Interviewer: A lysine on a target helix, met by two binder phenylalanines and an aspartate, marks this site. The target is a HEPN domain-containing protein from Rhodobacterales, and the binder is a nanobody, numbered sequentially rather than by an antibody scheme.

The target sequence is: MALNRELLAAHAAKDGAKIAHIYKQAGENALEAGQVDTACFYFTHAYVFALESNCEELGQIHAILKKYGREE

The starting nanobody is: QVKLEESGGGLVQAGGSLRLSCAASGSVSSILLMGWFRQAPGKEREFVADINIRSGFTYYADSVKGRFTIYRDNYKNTVYLQMNSLKPEDTAVYYCNALESRTLQMYWGQGTQVTVSS

Predicted complex (target, then binder):
Amino acid sequence: MALNRELLAAHAAKDGAKIAHIYKQAGENALEAGQVDTACFYFTHAYVFALESNCEELGQIHAILKKYGREE
Amino acid sequence: QVKLEESGGGLVQAGGSLRLSCAASGSVSSILLMGWFRQAPGKEREFVADINIRSGFTYYADSVKGRFTIYRDNYKNTVYLQMNSLKPEDTAVYYCNALESRTLQMYWGQGTQVTVSS
Repeated sequence: MALNRELLAAHAAKDGAKIAHIYKQAGENALEAGQVDTACFYFTHAYVFALESNCEELGQIHAILKKYGREE
Repeated sequence: QVKLEESGGGLVQAGGSLRLSCAASGSVSSILLMGWFRQAPGKEREFVADINIRSGFTYYADSVKGRFTIYRDNYKNTVYLQMNSLKPEDTAVYYCNALESRTLQMYWGQGTQVTVSS
């Protein structure tokens, strides 16, 4: 429920690449904790914003989702 | 760099069992996840199972839950895939995979053939 101040600021600034990065970091943290489904939830959000902003992290995010069958 | 060596594939009758092994060498301290994918003829490579090397948490594809078990050795350099109640649809080349922490770099083994006959 609680949103990170950094994420709220990125949304307010409409900075899609920063939003994607923040969600990617959340996904990485969830992976480190062994929470695969949670990680994929965050990576899916990161992927949407990375596609819209065409940011450099798009390929990394896509590869993880593809690994777990969440993207093609 | 990380190198992965697989073994344990072979031919087995439906209902049988096999155990695959994957030994990791090289820069292994940064590996977060080790696991298995498989690729049947004419199909895309698909995820089977992985294990978090530090915590031991496992994750399975729905198609193998309850039949396959992934586990690690005491030194966390080798992972095993115990495959029980094998079905013809499990026939595939099985690839070991490792995922590096933070970089998310993936490393792949050479593949080992598993053939399940009717």

Designer: That lysine is Lys67. Every structure and effect we discuss is a computed prediction, plausible but unconfirmed by measurement. Replacements are always in the binder, and the residues they touch are the target's.

Interviewer: The first step changes tyrosine 59 to isoleucine in CDR2. The tyrosine rests against Val36 and Tyr68 and hydrogen-bonds to Asp37 and Arg70. Would this variant be preferred?

Designer: No, the starting design is predicted to bind far better and remains the working design. The variant has no reliable pose, perhaps because isoleucine lacks the ring's reach and packing surface.

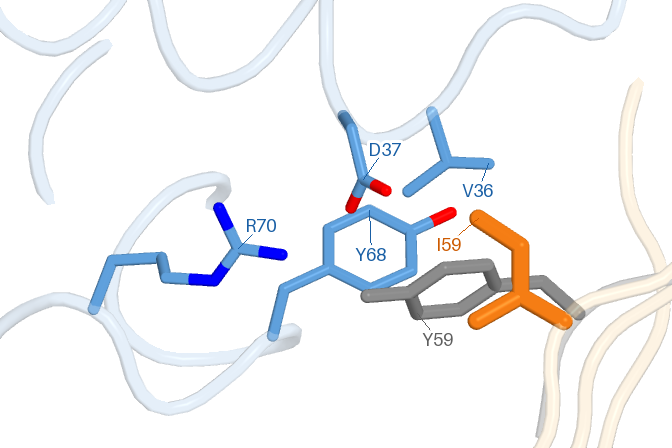
Tyrosine 59 to isoleucine, overlaid on the earlier pose, with the old side chain gray, the new orange, and target Val36, Asp37, Tyr68 and Arg70 blue. In every panel, a dashed line is a polar contact in that particular model; the text goes by what most predictions agree on, which may be fewer bonds.

Interviewer: In CDR3, Leu99 lies against Ile64. Would leucine 99 to tyrosine disrupt binding?

Designer: Yes, predicted binding is weaker. The placement is uncertain, but a large polar ring may fit poorly where leucine sits.

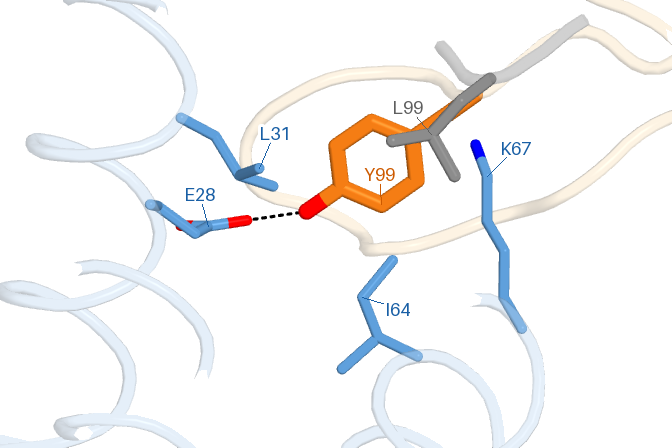
Leucine 99 to tyrosine, with target Glu28, Leu31, Ile64 and Lys67.

Interviewer: Phe57 in CDR2 covers Gly34. Does phenylalanine 57 to valine compromise recognition?

Designer: Yes, severely in the model, and no dependable pose emerges. Glycine leaves backbone exposed, which a flat ring probably covers better than a short, branched side chain.

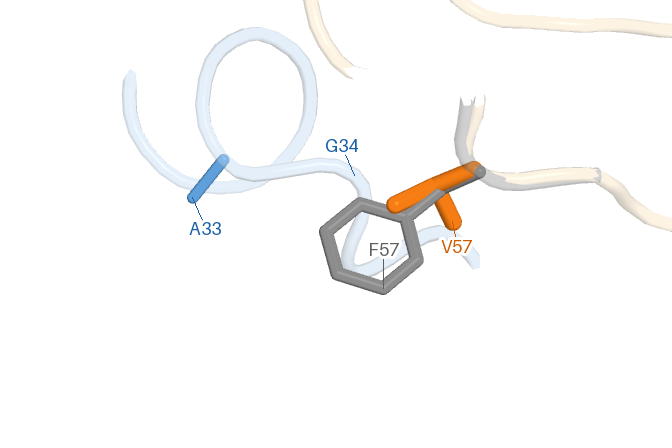
Phenylalanine 57 to valine, overlaid on the earlier pose beside target Ala33 and Gly34.

Interviewer: Next are serine 101 to histidine and leucine 104 to lysine in CDR3. The serine hydrogen-bonds to Glu32, and the leucine leans on Glu28. Would the pair hurt the binder's grip?

Designer: Yes, the expected grip is far weaker. With no trustworthy pose, I cannot say which replacement is responsible.

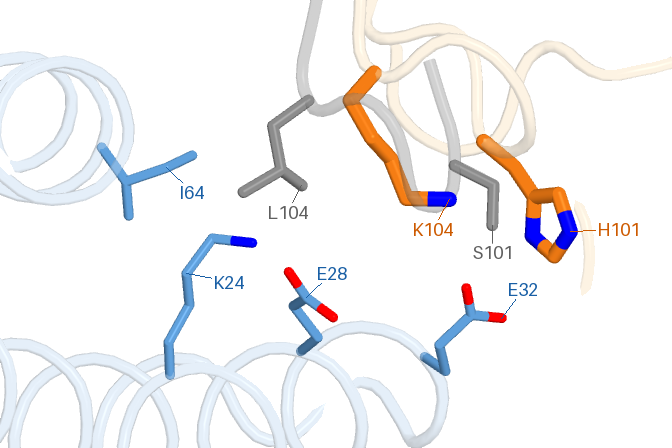
Serine 101 to histidine and leucine 104 to lysine, overlaid near target Lys24, Glu28, Glu32 and Ile64.

Interviewer: Leu33 in CDR1 grazes Leu31, Lys67 and Tyr68. Asp50 in CDR2 forms a salt bridge with Lys67 and hydrogen-bonds to Tyr68. Leucine 33 to phenylalanine with aspartate 50 to proline would impair recognition. True?

Designer: True, predicted recognition falls sharply, leaving no clear pose. Proline can form neither of those bonds and may distort the strand, though phenylalanine could contribute.

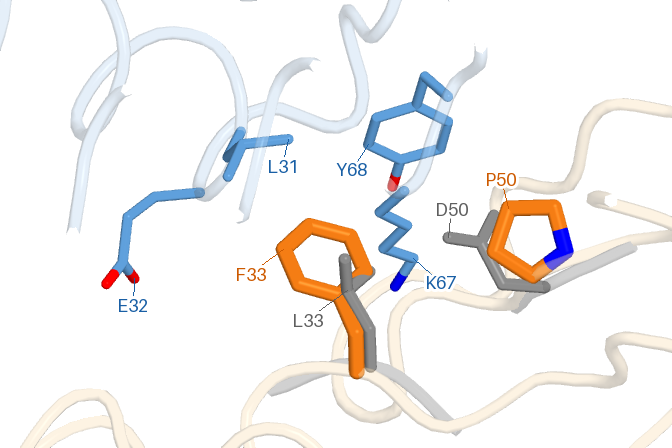
Leucine 33 to phenylalanine and aspartate 50 to proline, overlaid near target Leu31, Glu32, Lys67 and Tyr68.

Interviewer: In CDR3, Arg102 brushes Glu28, while Met106 lies across Ala63, Ile64 and Lys67. Would arginine 102 to glycine with methionine 106 to leucine be preferred over the working design?

Designer: No, neither design is predicted to bind better, so the pair is dropped. Gly102's backbone hydrogen-bonds to Lys24 and Glu28, Leu106 keeps only Ala63, and binder Ser101 switches its hydrogen bond from Glu32 to Glu28. Gains and losses may cancel.

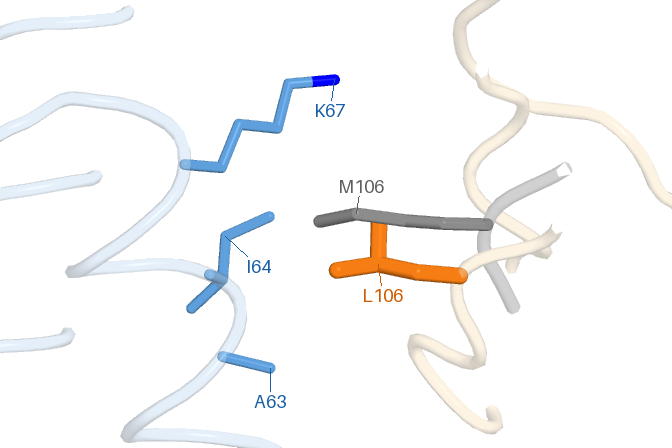
Methionine 106 to leucine, with target Ala63, Ile64 and Lys67.

Interviewer: Asn97 in CDR3 only just reaches Lys67, which Met106 also contacts. Would asparagine 97 to tyrosine with methionine 106 to glutamine disrupt binding?

Designer: Yes, modelled binding drops greatly, with no settled pose. Polar glutamine may suit the Ala63 and Ile64 patch poorly, or tyrosine may crowd Lys67.

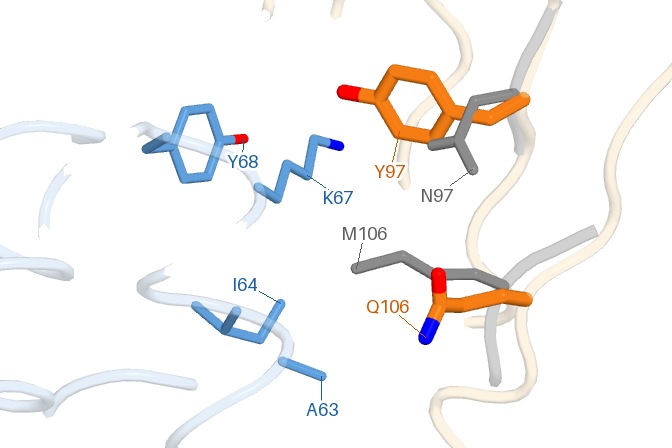
Asparagine 97 to tyrosine and methionine 106 to glutamine, overlaid near target Ala63, Ile64, Lys67 and Tyr68.

Interviewer: Does methionine 106 to aspartate alone, facing that same patch, compromise recognition?

Designer: Yes, predicted recognition is far worse, and the pose is unresolved. Burying a charge against nonpolar side chains is probably costly, even with Lys67 nearby. That fits leucine being tolerated in the earlier pair.

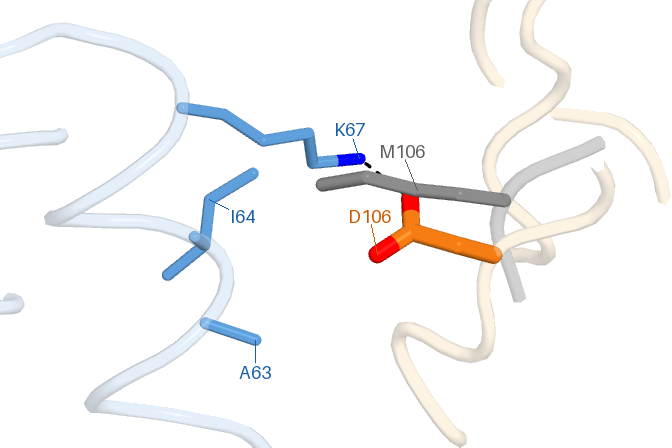
Methionine 106 to aspartate, with target Ala63, Ile64 and Lys67.

Interviewer: Binder Leu32 in CDR1 sits against target Leu31 and Glu32, while Asp50 holds Lys67 and Tyr68. Would leucine 32 to arginine with aspartate 50 to glutamate hurt the grip?

Designer: Yes, it is expected to weaken greatly, and no convincing pose appears. Glutamate keeps the charge but may overshoot its partners, or arginine may spoil the packing.

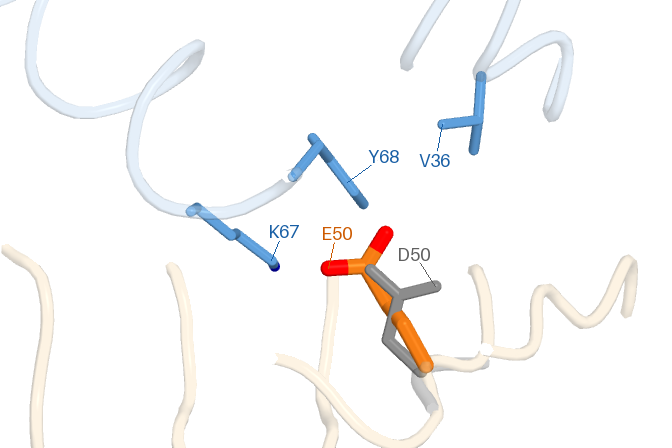
Aspartate 50 to glutamate, overlaid near target Val36, Lys67 and Tyr68.

Interviewer: Tyr59 contacts Val36, Asp37, Tyr68 and Arg70, and Arg102 skims Glu28. Tyrosine 59 to glutamate with arginine 102 to histidine would impair recognition. True?

Designer: True, the computed loss is large, without a reliable pose. Losing the ring is a plausible cause, as with isoleucine, although histidine's share is unknown.

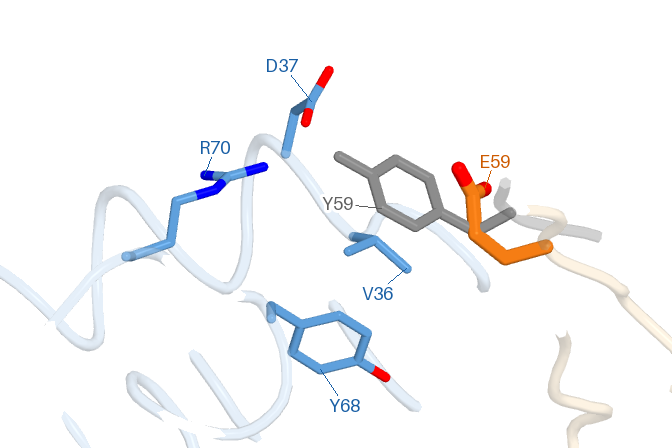
Tyrosine 59 to glutamate, with target Val36, Asp37, Tyr68 and Arg70.

Interviewer: Now take leucine 32 to glutamate with arginine 54 to tyrosine. The leucine meets Leu31 and Glu32, and the CDR2 arginine lightly touches Glu32. Would this variant be preferred?

Designer: No, the working design, still the starting sequence, is predicted to bind far better. The variant's placement is unclear, but adding an acid and removing a base near target Glu32 could create repulsion.

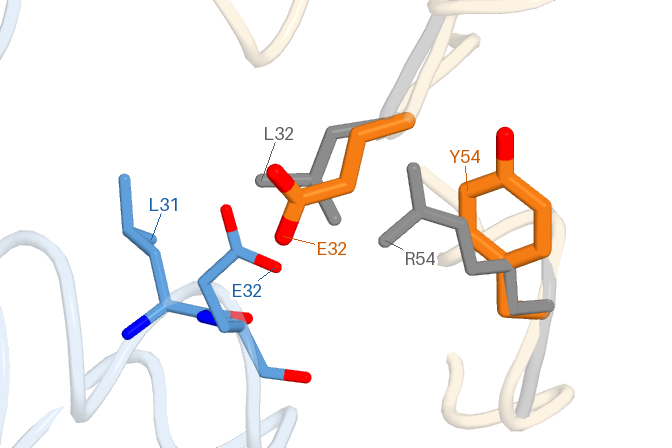
Leucine 32 to glutamate and arginine 54 to tyrosine, overlaid near target Leu31 and Glu32.

Interviewer: Ser55 in CDR2 has no consistent target contact. Would serine 55 to arginine disrupt binding?

Designer: No, it greatly enhances predicted binding, and this becomes the working design. Arg55 only grazes Glu32. Elsewhere, Arg102's backbone gains a hydrogen bond to Glu28, and Leu104 settles against Gln60 and Ile64. Tyr59 loses its hydrogen bonds to Asp37 and Arg70, and Ser101 its bond to Glu32. Attraction to the acidic helix may help, but the contacts do not readily explain so large a gain.

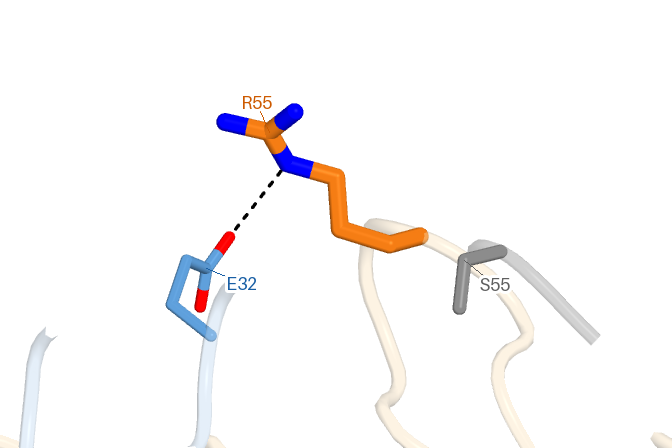
Serine 55 to arginine, with target Glu32.

Interviewer: Leu32 lies on Leu31 and Glu32, and Leu99 on Ile64. Does leucine 32 to isoleucine with leucine 99 to aspartate compromise recognition?

Designer: Yes, modelled recognition suffers badly, with no firm pose. A charge against Ile64 is a likely liability, though isoleucine's different branching may also matter.

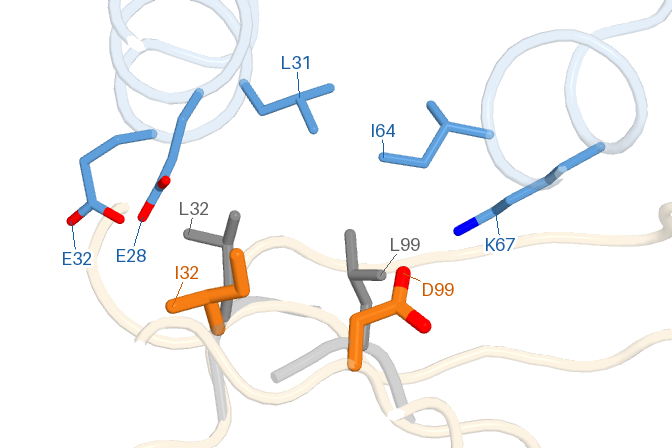
Leucine 32 to isoleucine and leucine 99 to aspartate, overlaid near target Glu28, Leu31, Glu32, Ile64 and Lys67.

Interviewer: Asn52 in CDR2 hydrogen-bonds to the backbone of Leu31 and Glu32, and Ser101 now just brushes Glu28. Would asparagine 52 to isoleucine with serine 101 to arginine hurt the grip?

Designer: No, the predicted grip improves, and both join Arg55 in the working design. Ile52 nestles against Leu31 and Glu32, and Arg101 forms a salt bridge with Glu32. Framework Glu44 gains another with Lys66, while Leu33 loses its packing against Leu31, and Met106 against Lys67. Nonpolar contact and charge pairing may both help, but neither replacement can be credited alone.

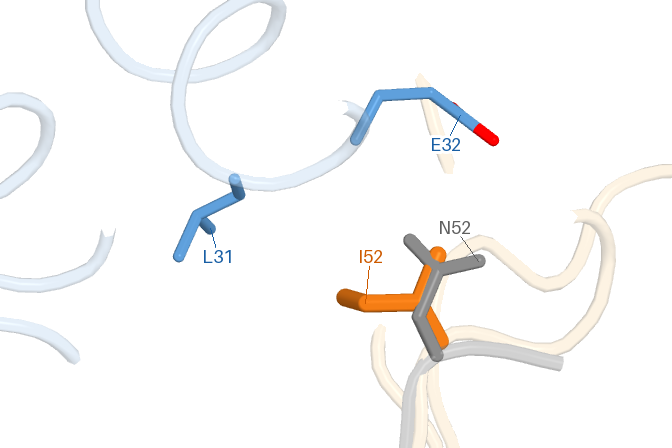
Asparagine 52 to isoleucine, with target Leu31 and Glu32.

Interviewer: Leu32 now only skims Glu28, Leu31 and Glu32, while Ile52 presses on the latter two. Leucine 32 to phenylalanine with isoleucine 52 to phenylalanine would impair recognition. True?

Designer: True, predicted recognition is far poorer, and no credible pose remains. Two rings may crowd the same stretch of helix.

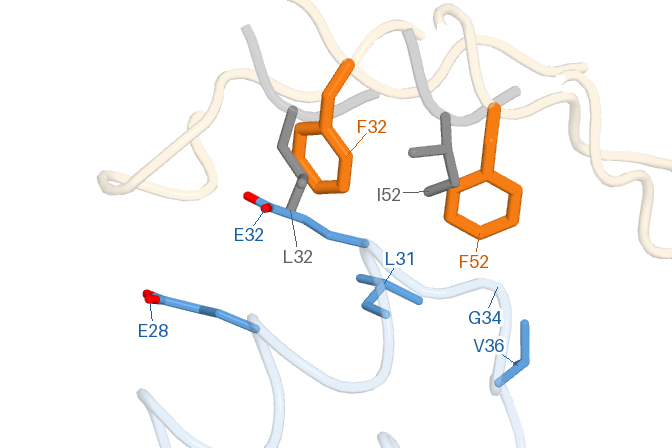
Leucine 32 to phenylalanine and isoleucine 52 to phenylalanine, with target Glu28, Leu31, Glu32, Gly34 and Val36.

Interviewer: Starting from those same light contacts, would leucine 32 to tryptophan alone be preferred?

Designer: No, the working design is expected to bind far better. Trp32 lies against Glu28, Leu31 and Glu32 and hydrogen-bonds to Glu32. However, the binder loses Glu44's bridge to Lys66, Ile52's packing against Leu31 and Arg102's backbone bond to Glu28. The bulky ring probably gains local contact by displacing the wider interface.

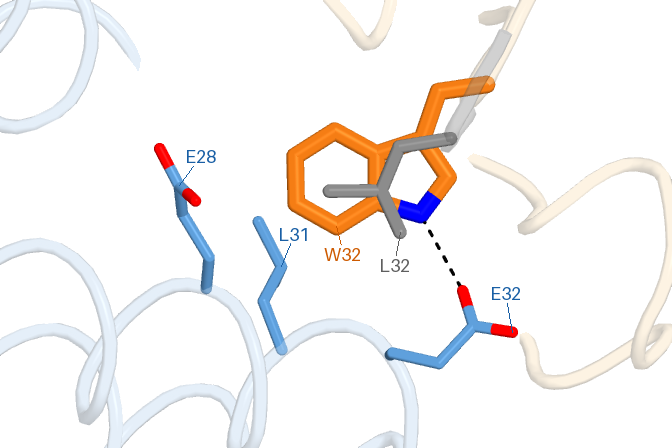
Leucine 32 to tryptophan, with target Glu28, Leu31 and Glu32.

Interviewer: Which design is best overall?

Designer: The one combining asparagine 52 to isoleucine, serine 55 to arginine and serine 101 to arginine. Its interface is modelled with confidence, and it is predicted to bind far better than the start.

Its sequence is: QVKLEESGGGLVQAGGSLRLSCAASGSVSSILLMGWFRQAPGKEREFVADIIIRRGFTYYADSVKGRFTIYRDNYKNTVYLQMNSLKPEDTAVYYCNALERRTLQMYWGQGTQVTVSS

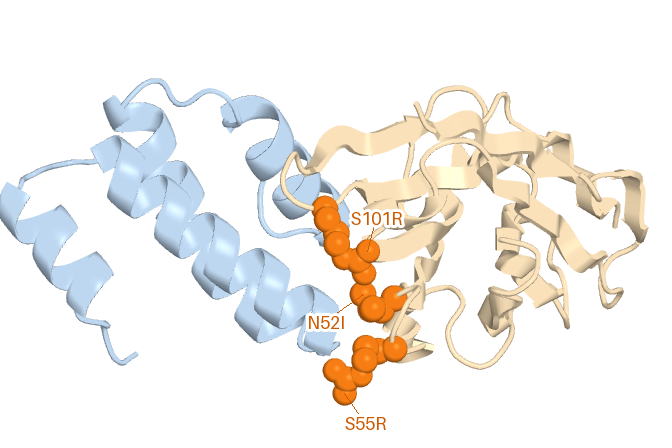
The final complex, with the target pale blue, the binder pale orange and side chains that differ from the start as orange spheres.

Interviewer: What does this target want from a binder?

Designer: The predictions favor surrounding target Lys67 and Tyr68 with the binder's framework Phe37 and Phe47 and a short acid at position 50, while Glu44 pairs with target Lys66. They favor aromatic rings at binder positions 57 and 59, over target Gly34 and Val36, and nonpolar, aliphatic side chains at 99, 104 and 106 around target Ile64.

Near target Leu31 and Glu32, they favor arginine at binder position 55, plus isoleucine at 52 together with arginine at 101. The backbone at 102 holds target Lys24 and Glu28.

They argue against acids facing Ile64, tyrosine at 99, and removing the rings at 57 or 59. Binder Asp50 and Leu32 look safest unchanged, although among their replacements only tryptophan at 32 is seen alone. It suggests that more contact at one position can cost the interface as a whole.